Client: How does an antibody grip a site that mixes glutamates, arginines and exposed hydrophobic side chains? The target is an ArsR family DNA-binding transcriptional regulator from Microbacterium.

Target sequence: MMQASIIGHLRRHPAQTRAEIAEALEVPPLTVFNGLEKLLAANLIIADPPRDVAKRGQRVRYSVDDAAVTEMVMRLNQVLGEF

Starting antibody Fv: VH: EVQLVESGGGLIQPGGSLRLSCAASGLIFSRKAMSWVRQAPGKGLEWVSVIEVDGSTYYADSVKGRFTISRDNSKNTLYLQMNSLRAEDTAVYYCARTQAINDSWGQGTLVTVSS VL: DIQMTQSPSSLSASVGDRVTITCQASQDIRDMLNWYQQKPGKAPKLLIYDFTALQTGVPSRFSGSGSGTDFTFTISSLQPEDIATYYCQQVYESPYTFGQGTRLEIK

Consultant: It has to match opposite charges while covering nonpolar surface. The structures here are predictions, and the binding changes are computed from them rather than measured. Numbering is sequential along each chain, and antibody residues are marked heavy or light.

At the start, heavy R31 and K32 form salt bridges with target E26, while heavy I101 and N102 hydrogen-bond to target E23 on a helix. Light D50 pairs with target R18 and R59, and light M32 lies against target R18, P29 and F33.

Client: Does heavy Q99G/N102S weaken the interaction?

Consultant: Yes, it is predicted to weaken it greatly. In the starting CDR-H3, heavy Q99 grazes target P29 and heavy N102 bonds to target E23. Both side chains shrink, but the mutant has no reliable pose to show which change matters.

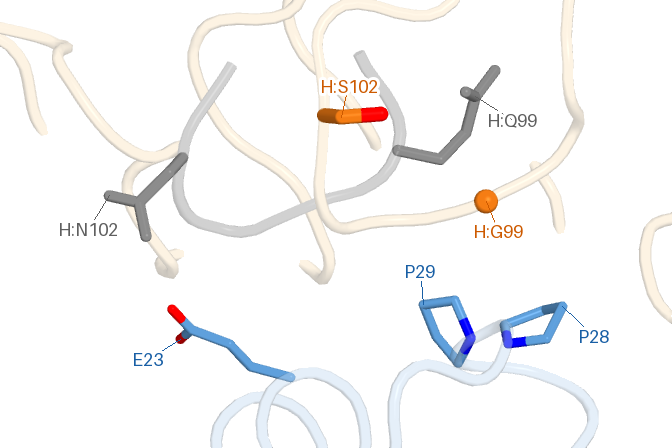
Heavy Q99G/N102S near target E23, P28 and P29, with old side chains gray, new ones orange and target residues blue. Throughout, dashed lines are the polar contacts of just the one model drawn; the discussion ignores those that don't recur across predictions.

Client: Does heavy F29I/R31E with light M32F hold the target more tightly?

Consultant: Seemingly not; its predicted grip stays similar. Heavy E31 gives up the salt bridge to target E26, but heavy R97 gains one, perhaps compensating. Light F32 adds contact with target L30, while light D50 and F51 lose some packing. Heavy position 29 makes no consistent contact either way.

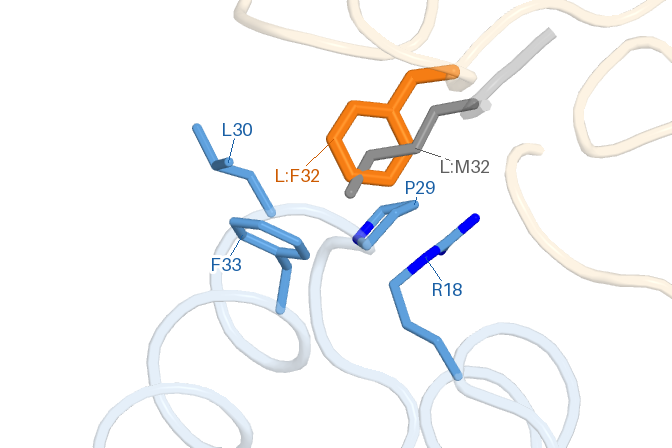
Light M32F beside target R18, P29, L30 and F33.

Client: What does heavy Y58H with light M32F do to the strength of the complex?

Consultant: Weakens it, in the model. Heavy Y58 has no stable target contact, whereas light M32 covers the patch around target P29. The mutant's placement is uncertain, and the contacts do not explain the loss.

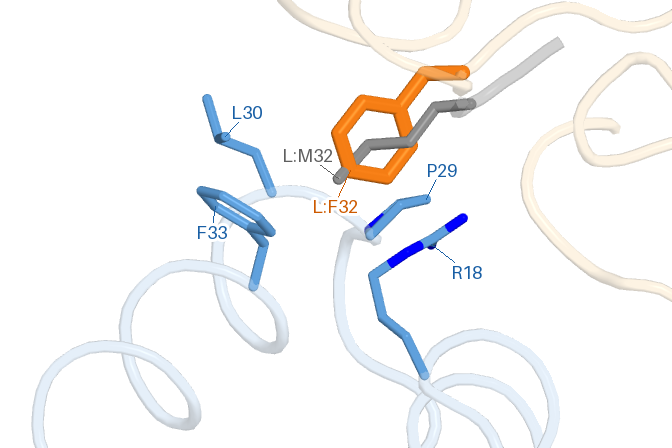
Light M32F with target R18, P29, L30 and F33.

Client: Is heavy I101K with light R30Y neutral for binding?

Consultant: No, it is predicted to be detrimental. Heavy I101 rests against target A19 and E23, and light R30 against target F33. Lysine may fit that helix face less well despite the nearby glutamates, though no dependable pose confirms this.

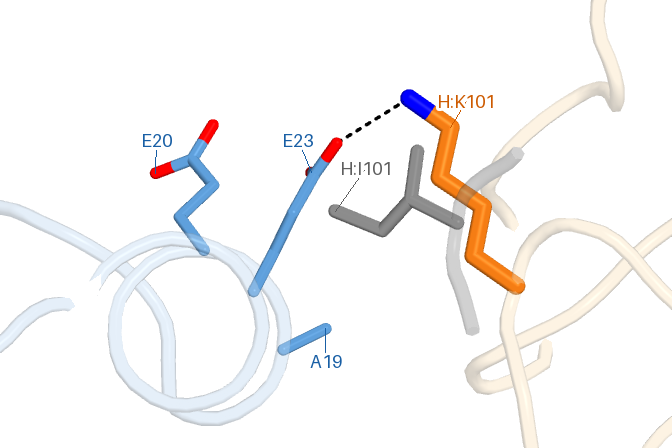
Heavy I101K beside target A19, E20 and E23.

Client: Could you say whether light R30L/D31S/D50H is favorable?

Consultant: It is computed to be strongly unfavorable. Light R30 contacts target F33, and light D31 brushes target R18. The new contacts are uncertain, but histidine lacks the negative charge that light D50 offers target R18 and R59, a plausible cost.

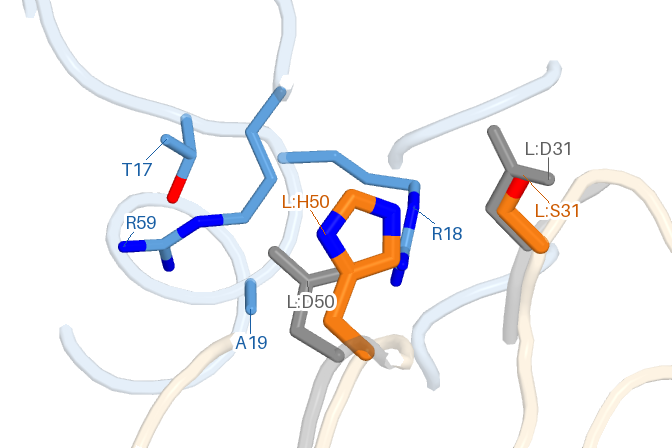
Light D50H and D31S, overlaid on the earlier pose, near target R18, A19 and R59.

Client: What is the expected outcome of light R30E/D31Y/E93D relative to the current lead?

Consultant: Likely much impaired. It reverses the charge beside target F33, puts a bulky ring near target R18 and shortens a side chain skimming target L30. Without a trustworthy pose, the cause stays open.

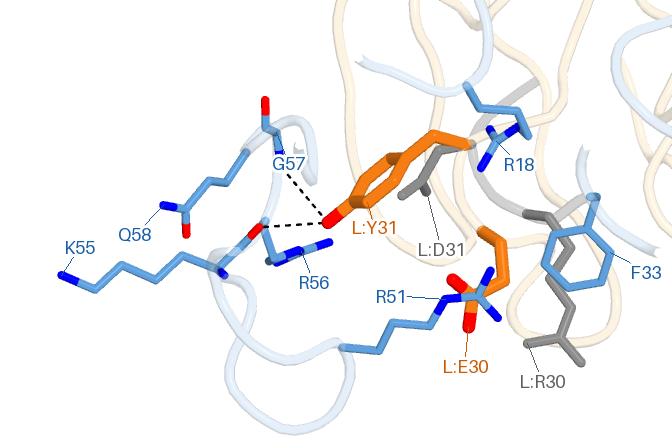
Light R30E/D31Y amid target residues including R18, F33 and R56.

Client: Does heavy I101L with light F51Y weaken the interaction?

Consultant: Yes, the modelled interaction weakens. Leucine shifts the branching of a side chain against target A19 and E23, and tyrosine adds a hydroxyl to the ring against target G57 and R59. Either spot may be sensitive to shape, but the mutant cannot be placed reliably.

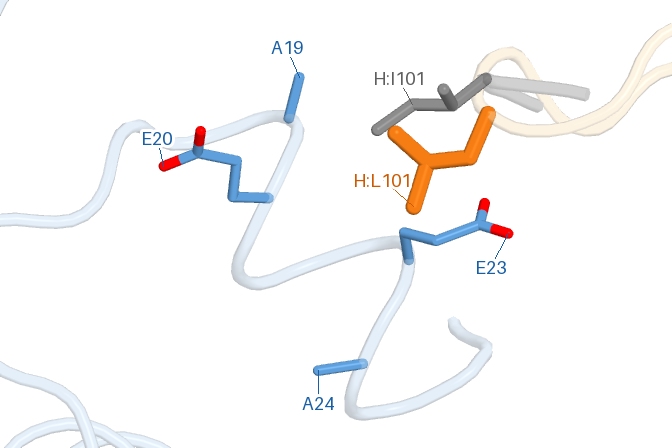
Heavy I101L, overlaid on the earlier pose, beside target A19, E20, E23 and A24.

Client: Does heavy R31K with light Y49F hold on more tightly?

Consultant: Seemingly not; its predicted grip loosens. Lysine retains the charge that pairs with target E26, and light Y49, in the framework, only grazes target A19. With the new pose unresolved, these contacts offer no clear explanation.

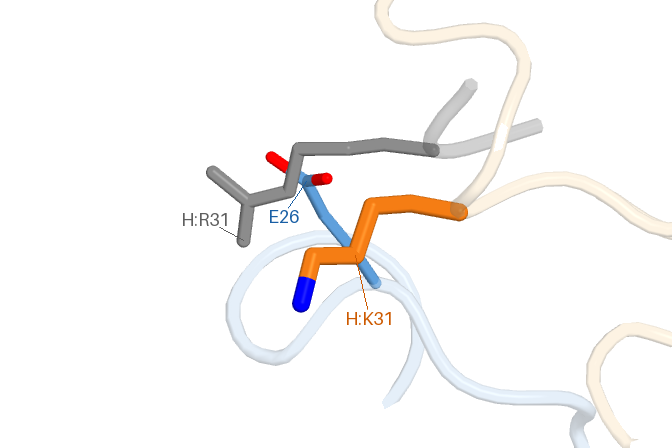
Heavy R31K beside target E26.

Client: What does heavy R31N with light D50Y do to the complex?

Consultant: Weakens it sharply, by prediction. The mutations remove charged partners for target E26 on one side and target R18 and R59 on the other. Lost salt bridges are a reasonable inference, although no convincing pose emerges.

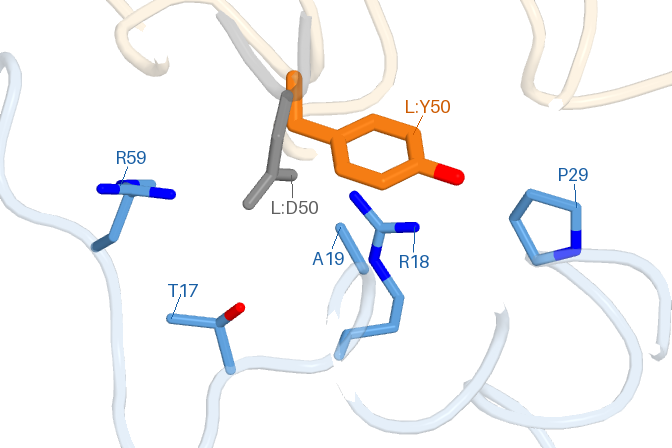
Light D50Y, overlaid on the earlier pose, near target R18, A19 and R59.

Client: Is light R30L/M32L/T52I a neutral change?

Consultant: No, it is detrimental in the model. Light R30 and M32 both lean on target F33, and light T52 hydrogen-bonds to target R59. Isoleucine has no hydroxyl, and the leucines may fit differently, but the resulting geometry is uncertain.

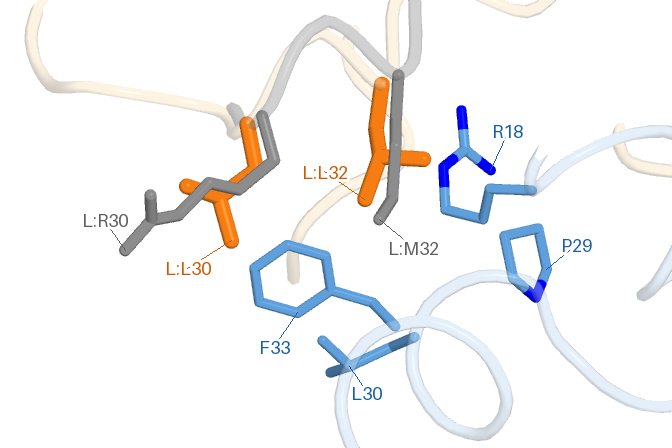
Light R30L/M32L, overlaid on the earlier pose, near target R18, P29, L30 and F33.

Client: Is light R30N/D50Y favorable for binding?

Consultant: No, it is predicted to be very unfavorable. It shortens the side chain against target F33 and again removes the carboxylate facing target R18 and R59. There is no reliable pose, but the repeated losses suggest that this charge matters. The starting design remains the current lead.

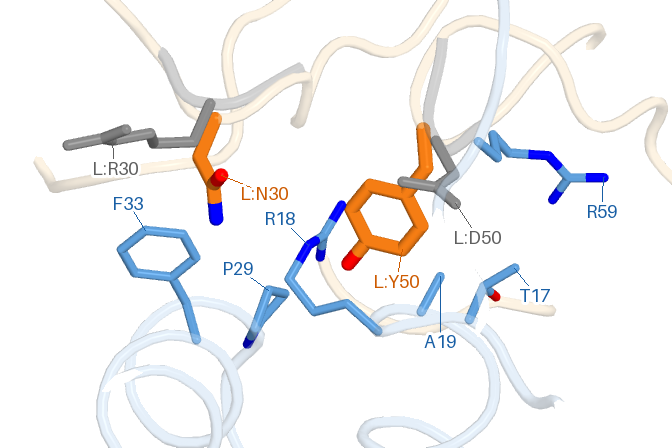
Light R30N/D50Y, overlaid on the earlier pose, near target R18, F33 and R59.

Client: What is expected of heavy R31K/A33I against the current lead?

Consultant: Likely improved binding, and it becomes the current lead. In CDR-H1, heavy A33 has no consistent contact, whereas isoleucine nestles against target loop residues E26, V27 and P28 and makes a backbone hydrogen bond to E26. Heavy K31 loses the bridge to target E26 as heavy R97 gains one, and heavy K32 and E52 add packing on that loop. Fuller coverage there plausibly outweighs the packing lost by light D50 and F51.

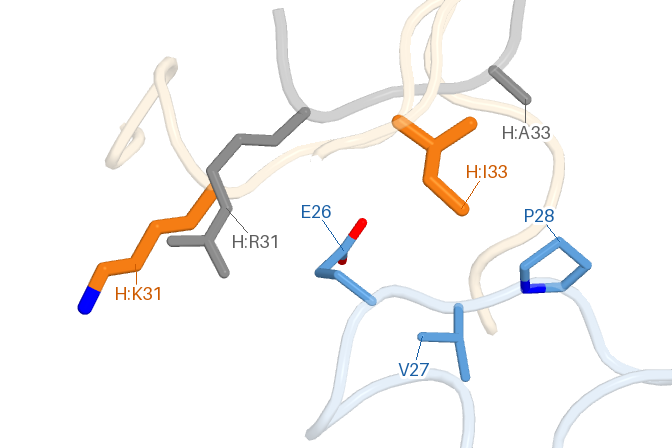
Heavy R31K/A33I beside target E26, V27 and P28.

Client: Does heavy V53I/R97N weaken the interaction?

Consultant: Yes, severely, according to the prediction. Heavy V53 only brushes target E26, but heavy R97 bridges both target E23 and E26. Losing that charge is the likelier cause, though the mutations come together and the new pose is unclear.

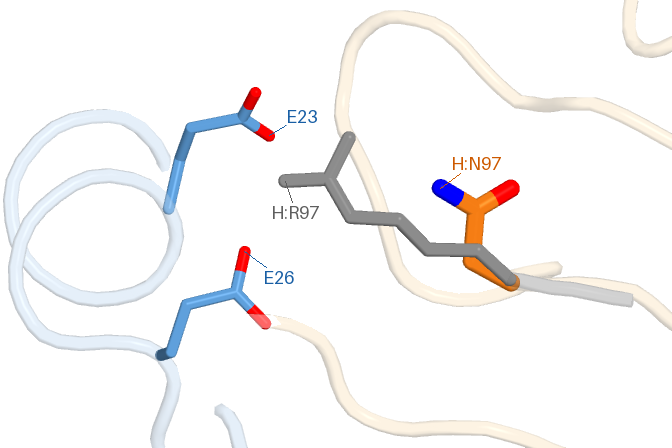
Heavy R97N, overlaid on the earlier pose, beside target E23 and E26.

Client: Does heavy Q99G/D103Q with light M32F grip more tightly?

Consultant: Seemingly yes, by prediction, and all three mutations carry forward. Heavy A100 now settles against target A22 and E23, with a backbone hydrogen bond to E23; perhaps the neighboring glycine lets CDR-H3 adjust. Heavy position 103 still has no steady contact, light F32 keeps methionine's partners, and light D31 and G68 lose their bonds to target R56. Heavy Q99G and light M32F each appear in earlier losing mutants, so context seems to matter.

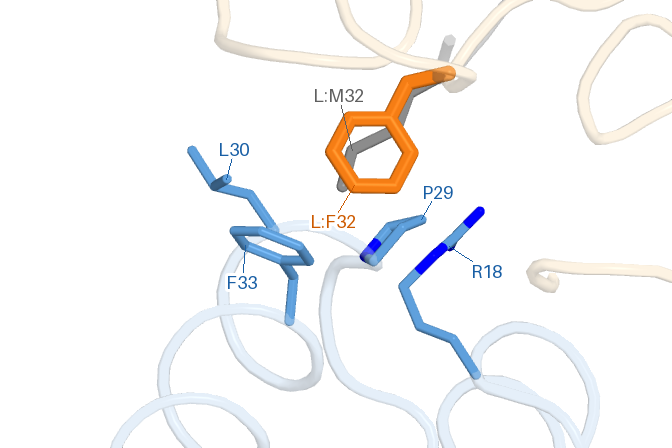
Light M32F against target R18, P29, L30 and F33.

Client: What does heavy N102Q with light S94Y do to the strength of the complex?

Consultant: Strengthens it in the model, making this the current lead. Heavy Q102 keeps the backbone hydrogen bond and packing with target E23 but drops the side-chain bond. Light Y94 just reaches target P28, and heavy K32 loses its bridge to target E26. These contacts do not readily explain the gain.

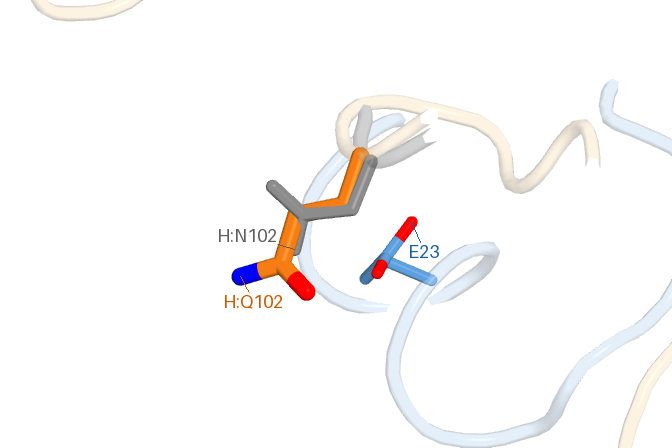
Heavy N102Q beside target E23.

Client: Is heavy Q102S with light T52D neutral?

Consultant: Yes, it is computed to be neutral. Heavy S102 trades packing for another hydrogen bond to target E23. Light position 52 exchanges a bond to the backbone of target G57 for a salt bridge with target R59, while light F51 loses its packing against target G57. The trades may cancel, and the current lead stays.

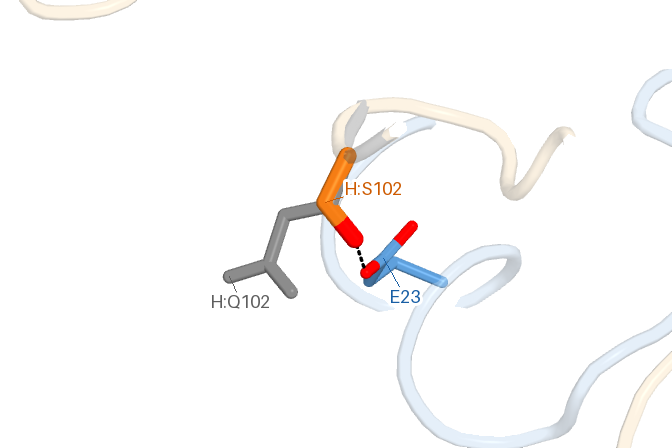
Heavy Q102S beside target E23.

Client: Could you say whether heavy G99S/Q102I with light Y96M is favorable?

Consultant: It is predicted to be unfavorable. Heavy S99 gains a hydrogen bond to target E23, heavy I102 keeps glutamine's contacts, and light M96 loses a faint touch on target P28. Losing glycine's flexibility or tyrosine's bulk might cost something, but the contacts do not settle it.

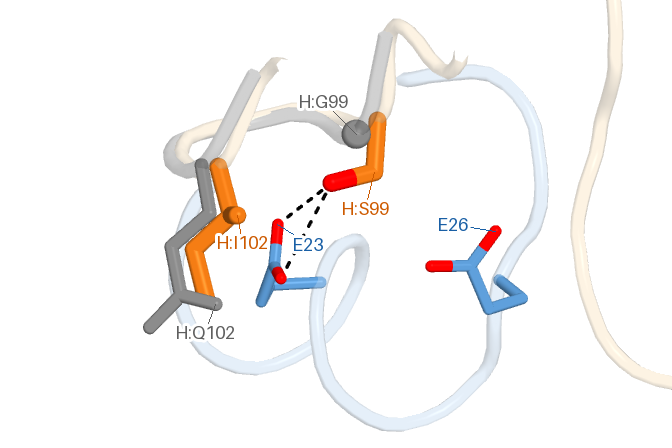
Heavy G99S/Q102I near target E23 and E26.

Client: What is the expected outcome of heavy Q102S with light A53S?

Consultant: Likely comparable to the current lead, so neither mutation is kept. Heavy S102 again swaps packing for a hydrogen bond to target E23, apparently an even exchange. Light position 53 makes no lasting contact before or after.

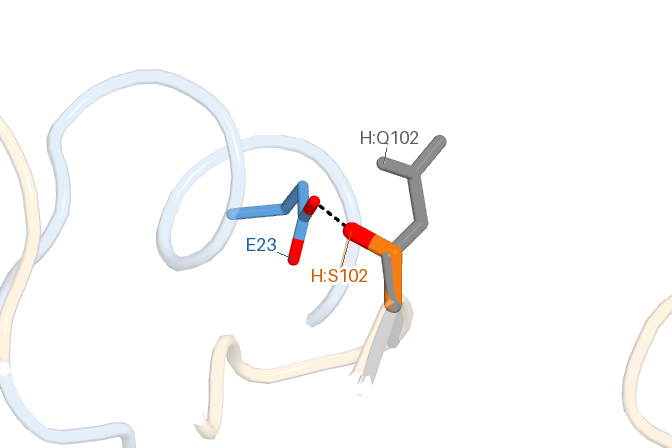
Heavy Q102S next to target E23.

Client: Which design comes out best overall?

Consultant: The one carrying heavy R31K/A33I/Q99G/N102Q/D103Q and light M32F/S94Y. It is predicted to bind far better than the start, with moderate confidence in its interface.

Its sequence: VH: EVQLVESGGGLIQPGGSLRLSCAASGLIFSKKIMSWVRQAPGKGLEWVSVIEVDGSTYYADSVKGRFTISRDNSKNTLYLQMNSLRAEDTAVYYCARTGAIQQSWGQGTLVTVSS VL: DIQMTQSPSSLSASVGDRVTITCQASQDIRDFLNWYQQKPGKAPKLLIYDFTALQTGVPSRFSGSGSGTDFTFTISSLQPEDIATYYCQQVYEYPYTFGQGTRLEIK

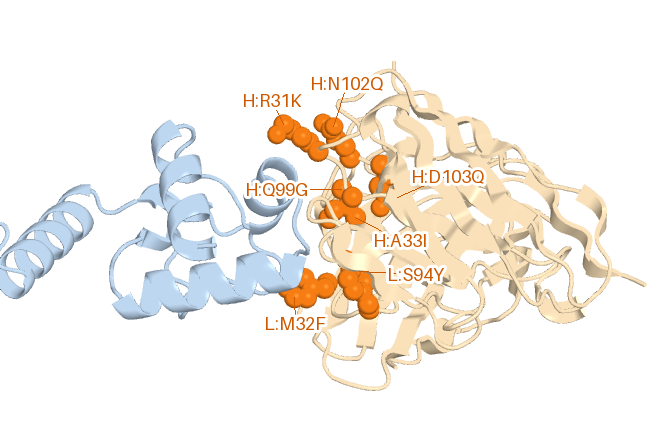
The whole final complex, with the target pale blue, the binder pale orange and side chains that differ from the start as orange spheres.

Client: What does this target want from a binder?

Consultant: The predictions favor matched charges surrounded by close packing. On the acidic side, that means arginine at heavy 97 for target E23 and E26, and isoleucine at heavy 33 against target E26 and V27. Heavy A100, I101 and Q102 supply backbone hydrogen bonds to target E23, possibly helped by glycine at heavy 99; serine also seems tolerated at heavy 102.

Across the site, they favor aspartates at light 31 and 50 for target R18, a large nonpolar side chain at light 32 over target P29, L30 and F33, and aromatic rings at light 51 and 92 against target G57 and L30 respectively.

They disfavor removing the charge at light D50 or heavy R97, and every mutant replacing light R30 or heavy I101 also fares worse. Since each mutant combines several mutations, these preferences remain inferences about individual positions.